# Tuning a nanobody against a DUF3168 protein

The target is a DUF3168 domain-containing protein, or possibly one domain of it.

Target sequence: MSNINEILAAILPTERVIYTGKDKPRTYCTFQRVLENAALSADDTEKQAQITYRVTLFSKTDYESTLETIKAALVAAGFYINAVEGEDYETDTGYYKIPITVQTIKS

The site spans two helical stretches of the target, Glu6 to Ile11 and Ser65 to Ala77, both bearing exposed alanines. Beside them lie Leu12, Pro13 and Arg26 in loops and Thr27 on a strand. The binder is a 123-residue nanobody, numbered sequentially rather than by an antibody scheme.

Starting nanobody: QVQLQESGGGLVQPGGSLRLSCAASGDISSIEVMGWYRQAPGHQRELVAVKIREDITYYTESVKGRFTISRDNARKMVYLQMNSLKPEDTAVYYCNAVDPKRAYRGSDNYNYWGQGTQVTVSS

Nothing here was measured: both structures and outcomes are computed predictions. Each round mutates the best design so far, which we call the parent.

## Round 1: I56Y

Binder Ile56, in CDR2, rests against target Ala76. Given I56Y, the variant is expected to fall short of the parent in binding. The model cannot place it reliably, so there are no new contacts to read. A long aromatic side chain may fit this patch of helix less well than a compact aliphatic one. The parent stays.

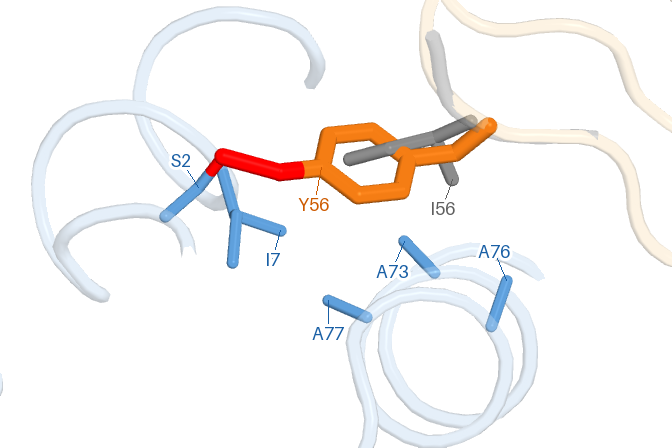
I56Y near target Ile7, Ala76 and Ala77, with the old side chain gray, the new one orange and target residues blue. Only one of the repeated predictions is pictured each time, with dashes for its possible hydrogen bonds; the text counts only contacts that most of the models share.

## Round 2: Y110R

In CDR3, binder Tyr110 lies against target Leu12 and Pro13 and hydrogen-bonds to the backbone of Thr27. Following Y110R, the complex shows impaired predicted binding, and the arginine is dropped. Its docking is uncertain, but a flexible, charged side chain is plausibly a poor substitute for a ring among these nonpolar neighbors.

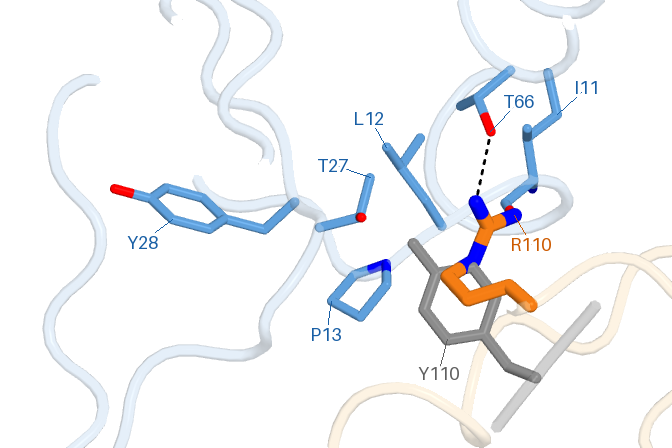
Y110R with target Leu12, Pro13 and Thr27.

## Round 3: Y110F

Y110F removes only the hydroxyl from that binder tyrosine, which touches target Leu12, Pro13 and the Thr27 backbone. Predicted affinity improves, and this becomes the parent.

Phe110 gives up the hydrogen bond and Pro13, and sits against target Leu12, Thr27 and Thr66. Binder Asp108 also reaches target Thr61, while binder Ile52 loses target Ile11. The ring's nonpolar packing appears to be worth more here than the hydrogen bond.

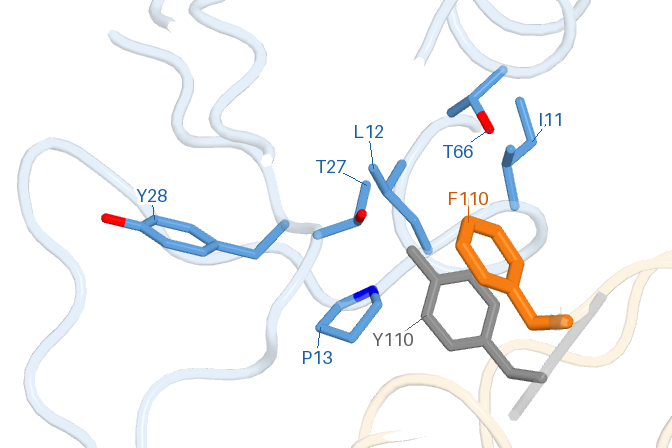
Y110F with target Leu12, Pro13, Thr27 and Thr66.

## Round 4: Y58M

Binder Tyr58, in CDR2, covers target Ala72 and Ala76. With Y58M, the variant is expected to bind far less well than the parent and is set aside. No dependable binding mode emerges. Methionine keeps hydrophobic bulk but has neither the ring nor the polar tip, and this result cannot tell us which loss matters.

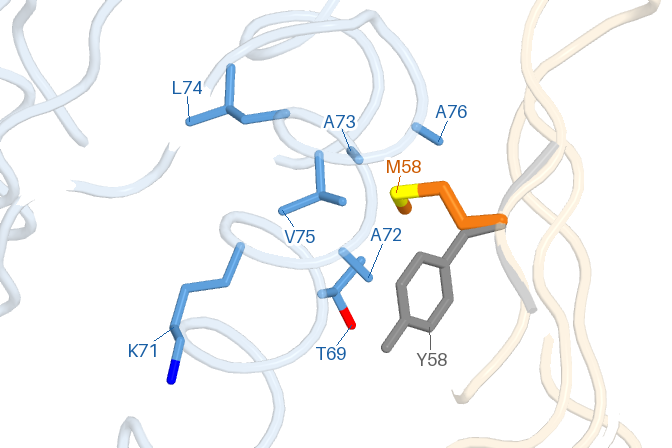
Y58M, overlaid on the parent's pose, with target Ala72, Val75 and Ala76.

## Round 5: I56Y

I56Y is now tried in the Phe110 background, where binder Ile56 contacts target Ile7, Ala76 and Ala77. The modelled complex shows weaker binding, so isoleucine stays. Again the variant's placement is unreliable. The same result in two backgrounds suggests a local misfit of the large ring.

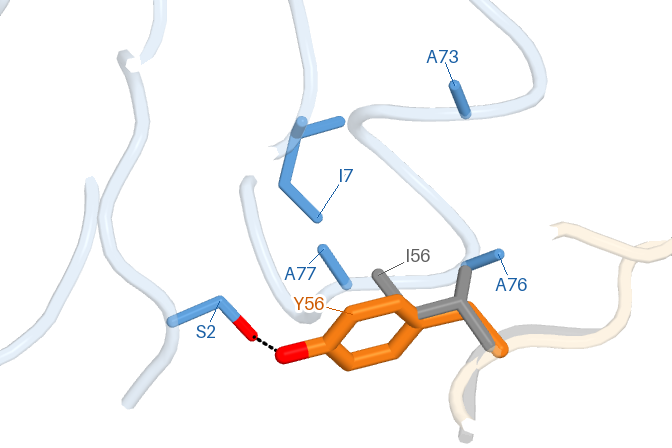
I56Y with target Ile7, Ala73, Ala76 and Ala77.

## Round 6: I52W

Binder Ile52, also in CDR2, meets target Ala73. Predicted affinity for I52W is severely compromised, and the parent is kept. The model finds no convincing arrangement for the pair. Alanine lets a partner come close to the helix backbone, so an indole in this space probably holds the surfaces apart.

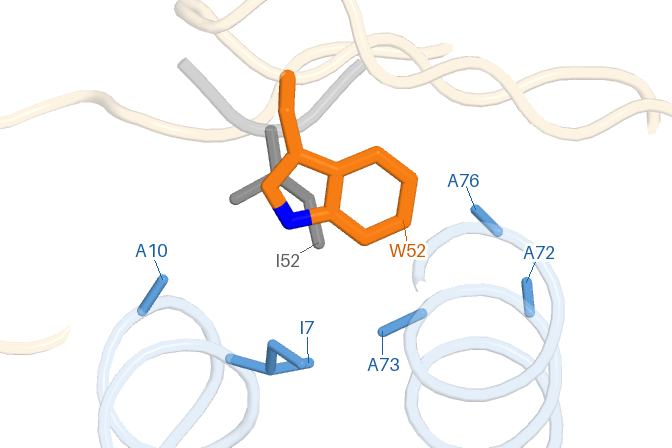
I52W with target Ile7, Ala10, Ala73 and Ala76.

## Round 7: Y58V

Y58V replaces the binder ring over target Ala72 and Ala76 with a short, branched side chain. The variant is expected to fall far short of the parent and is discarded. Its orientation on the target is unresolved. Taken with methionine, this suggests that hydrophobicity alone does not satisfy position 58.

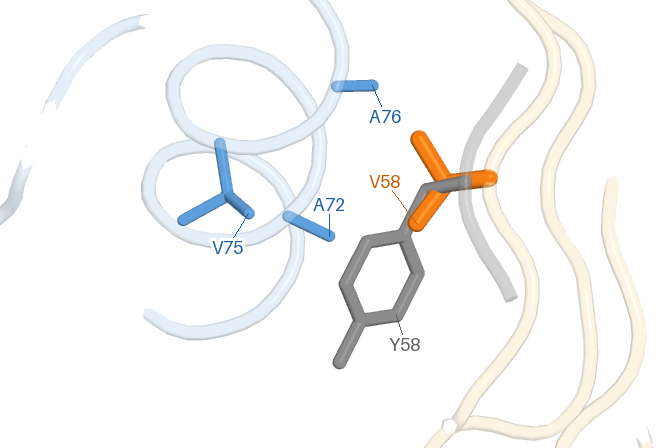
Y58V with target Ala72, Val75 and Ala76.

## Round 8: P100M

Binder Pro100, in CDR3, nestles against target Ala10, Ile11 and Leu12 at the end of the first helix. Following P100M, predicted binding is greatly impaired, so proline remains. There is no trustworthy complex to inspect. Proline offers a compact nonpolar surface and restrains the loop backbone, and methionine likely sacrifices both.

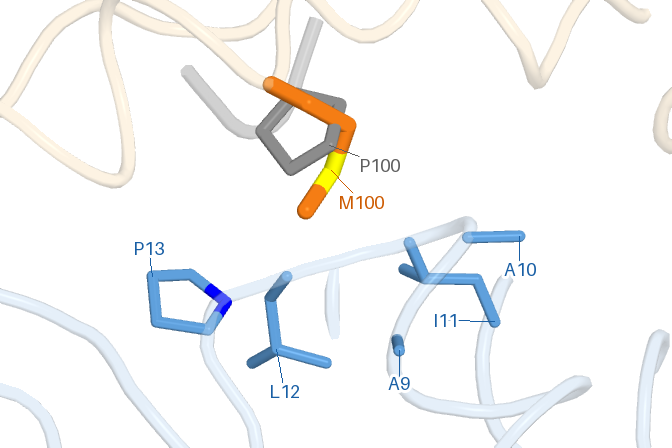
P100M with target Ala10, Ile11, Leu12 and Pro13.

## Round 9: T57W

Binder Thr57, in CDR2, only grazes target Ala76. Predicted affinity for T57W is lower, and the parent stands. Tryptophan makes no more of Ala76 than threonine does, and binder Asp55 loses its hydrogen bond to target Ser2. The added bulk seems to disturb the loop without adding interface.

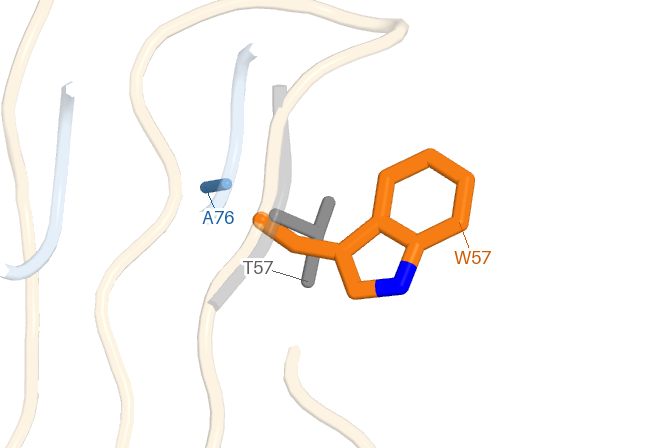
T57W with target Ala76.

## Round 10: E32I

In CDR1, binder Glu32 leans on target Ala10. Given E32I, the variant is expected to bind less well than the parent and is not kept. Isoleucine still touches Ala10, but the nanobody shifts and its Asp55 no longer bonds to target Ser2. The extra hydrophobicity gains no new partner, and the shift may account for the loss.

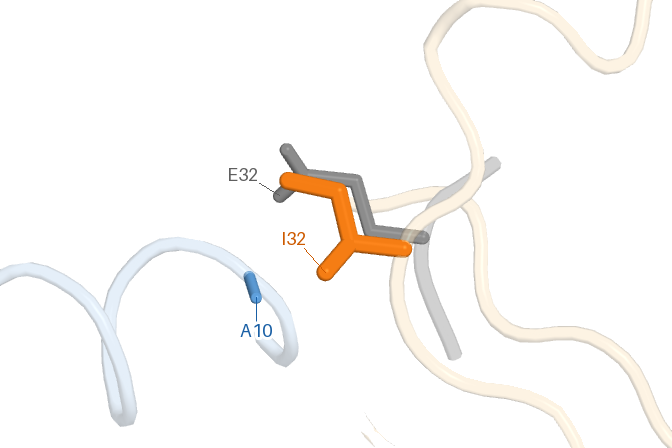
E32I with target Ala10.

## Round 11: A103Q

Binder Ala103, in CDR3, sits against target Pro13. With A103Q, the complex shows much poorer predicted binding, and alanine is retained. The variant cannot be docked with any certainty. A methyl group suits a close approach to a proline ring, whereas glutamine is probably too long and polar.

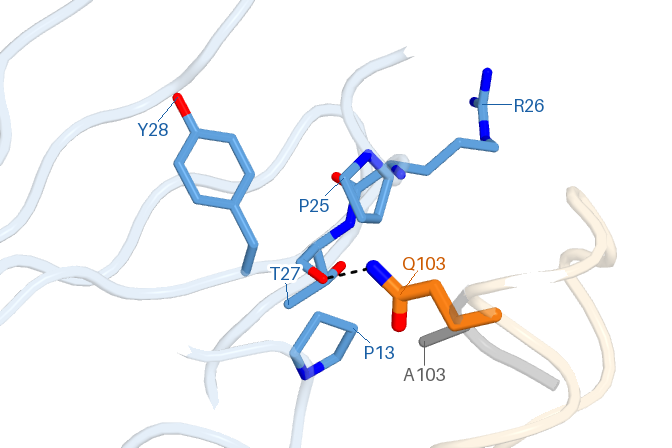
A103Q with target Pro13, Pro25 and Arg26.

## Round 12: R53A

Binder Arg53, in CDR2, hydrogen-bonds to target Ser2. Predicted affinity for R53A is reduced, leaving the parent in place. The model is unsure where this variant sits. Alanine has neither the reach nor the donor groups of arginine, so the mutation presumably removes a polar tether near the target's N-terminus.

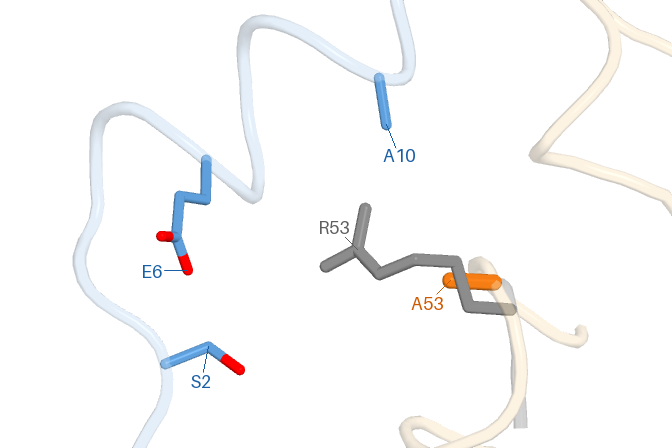
R53A with target Ser2, Glu6 and Ala10.

## Round 13: F110H

Binder Phe110 contacts target Leu12, Thr27 and Thr66. Given F110H, the variant is expected to trail the parent by a wide margin and is dropped. It has no well-defined position on the target. Histidine is aromatic but smaller and more polar. Together, the residues tried here suggest a preference for a nonpolar six-membered ring.

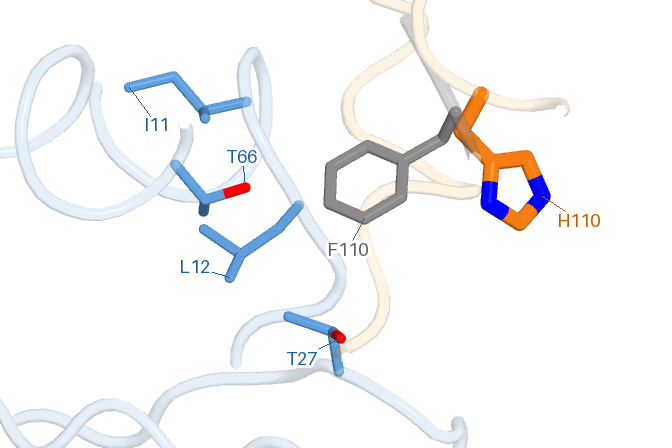
F110H, overlaid on the parent's pose, with target Leu12, Thr27 and Thr66.

## Round 14: V98I

Binder Val98, at the base of CDR3, touches target Ile11. Following V98I, the complex shows improved predicted binding, and the mutation is carried forward.

Ile98 keeps Ile11 and also reaches target Thr69, so the extra carbon likely fills a small gap between the two helices. Binder Ile52 regains target Ile11, and in the framework Trp113 meets target Ser65 while Tyr37 hydrogen-bonds to the Ser65 backbone. In exchange, binder Val33, Pro100 and Asp108 lose target Ala10, Leu12 and Thr61, respectively.

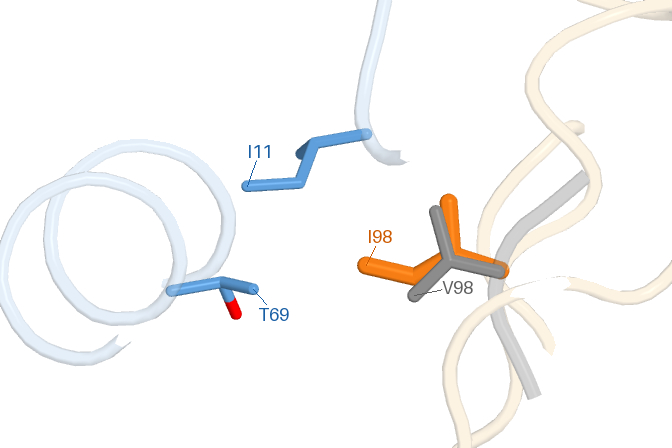
V98I with target Ile11 and Thr69.

## Round 15: G106A

Binder Gly106, in CDR3, has only a glancing contact with target Arg26. Predicted affinity for G106A drops sharply, so glycine stays. The resulting complex is too uncertain to interpret, and so marginal a contact hardly explains the loss. The loop may need a backbone conformation that glycine adopts more easily.

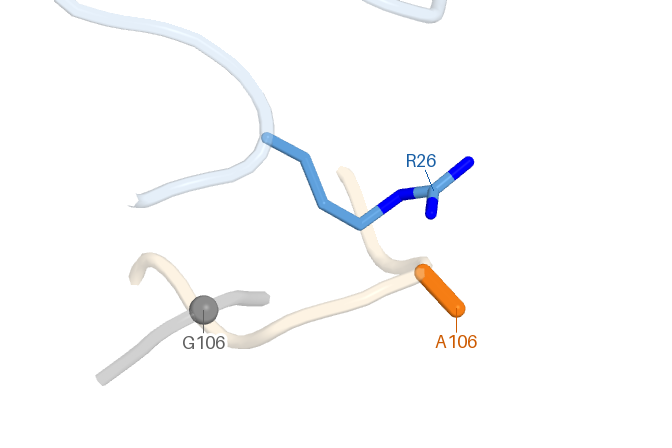
G106A, overlaid on the parent's pose, with target Arg26.

## Round 16: T57L

T57L alters the binder threonine that just brushes target Ala76. The variant is expected to bind less well than the parent and is set aside. Leucine remains at the fringe. Binder Pro100 recovers target Leu12, but binder Tyr58 loses target Val75. As with tryptophan, a larger hydrophobic side chain apparently finds nothing to bury itself against.

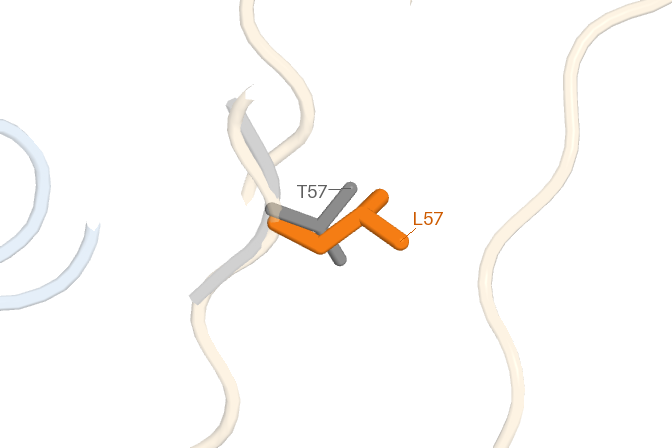
T57L, with no target residue close enough to be drawn.

## Round 17: I56P

In this parent, binder Ile56 rests on target Ala76. Following I56P, modelled binding is impaired, and the parent is unchanged. Proline keeps the Ala76 contact, but binder Ile52 comes away from target Ile11, perhaps because proline reshapes CDR2. Isoleucine seems a better fit than either a bulky ring or a backbone constraint.

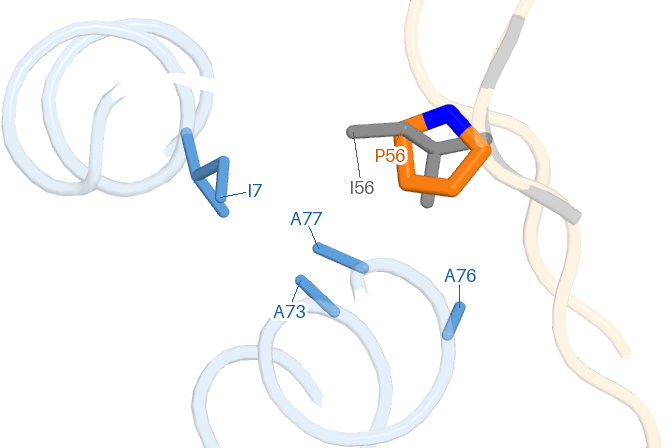
I56P with target Ile7, Ala73, Ala76 and Ala77.

## Round 18: N111H

Binder Asn111, in CDR3, skims target Ser65 and Thr66. Predicted affinity for N111H is compromised, so asparagine stays. Yet histidine packs against Ser65 and hydrogen-bonds to Thr66, while binder Val33, Leu47 and Pro100 pick up target Ala10, Glu68 and Leu12, respectively. These contacts do not explain the result, a reminder that a busier interface need not be a better one.

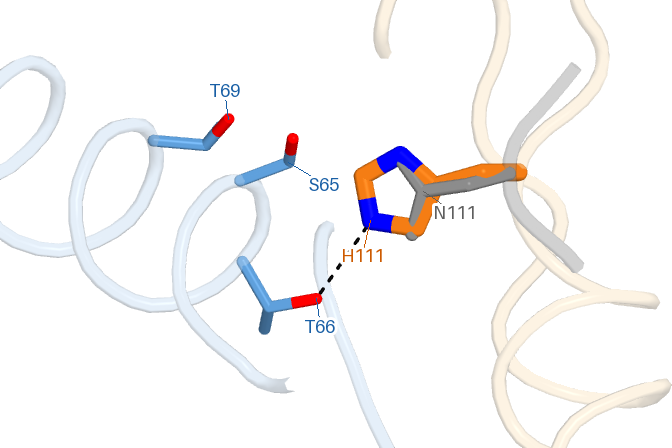
N111H with target Ser65, Thr66 and Thr69.

## Round 19: Y58N

Binder Tyr58 now lies against target Ala72 and Val75. Given Y58N, the variant is expected to far surpass the parent in binding, and it takes over.

Asn58 sits against target Ala76 and hydrogen-bonds to its backbone. Binder Tyr37 trades target Ser65 for Glu68 and Ala72, and binder Val33 trades target Ile11 for Ala10. A short amide can plausibly satisfy a backbone group near the helix end, which neither methionine nor valine can do with its side chain. Those two were tried before V98I, however, so the background may also contribute.

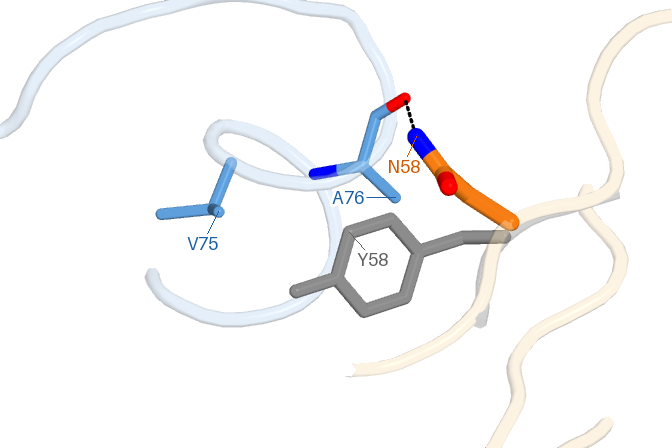
Y58N, with the old binder overlaid on the new pose, beside target Val75 and Ala76.

## What this target wants from a binder

The best design is Y58N/V98I/Y110F. It is predicted to bind far better than the starting nanobody, with a confidently modelled interface.

Final sequence: QVQLQESGGGLVQPGGSLRLSCAASGDISSIEVMGWYRQAPGHQRELVAVKIREDITNYTESVKGRFTISRDNARKMVYLQMNSLKPEDTAVYYCNAIDPKRAYRGSDNFNYWGQGTQVTVSS

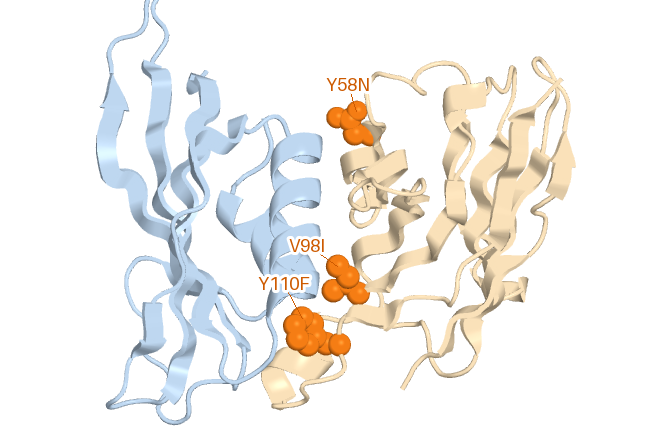
The final complex, with the target pale blue, the binder pale orange and the side chains that differ from the start as orange spheres.

The predictions favor closely fitted nonpolar side chains at the center. Binder Ile98 bridges target Ile11 and Thr69, and binder Phe110 sets a plain aromatic ring against target Thr27 and Thr66. Compact residues suit the rest of this surface: binder Ile52 on target Ala73, Ile56 on Ala76 and Ala77, Pro100 on Ala10 and Ile11, and Ala103 on Pro13.

At the edges, the models favor well-placed polar groups, above all the short amide of binder Asn58 at the target Ala76 backbone. In the final complex, binder Arg53 bonds to the target Glu6 backbone, and binder Asn111 to target Thr69 and the Ser65 backbone. Binder Arg45 and Asp108 form salt bridges with target Glu68 and Arg26, and framework Tyr37, Leu47 and Trp113 line the second helix, although none of these five was varied.

The predictions disfavor large aromatics at binder positions 52 and 56, proline at 56, larger hydrophobic residues at 57, methionine or valine at 58, and arginine or histidine at 110. They also favor leaving binder Glu32, Arg53, Pro100, Ala103, Gly106 and Asn111 alone, though each was tested against only one alternative.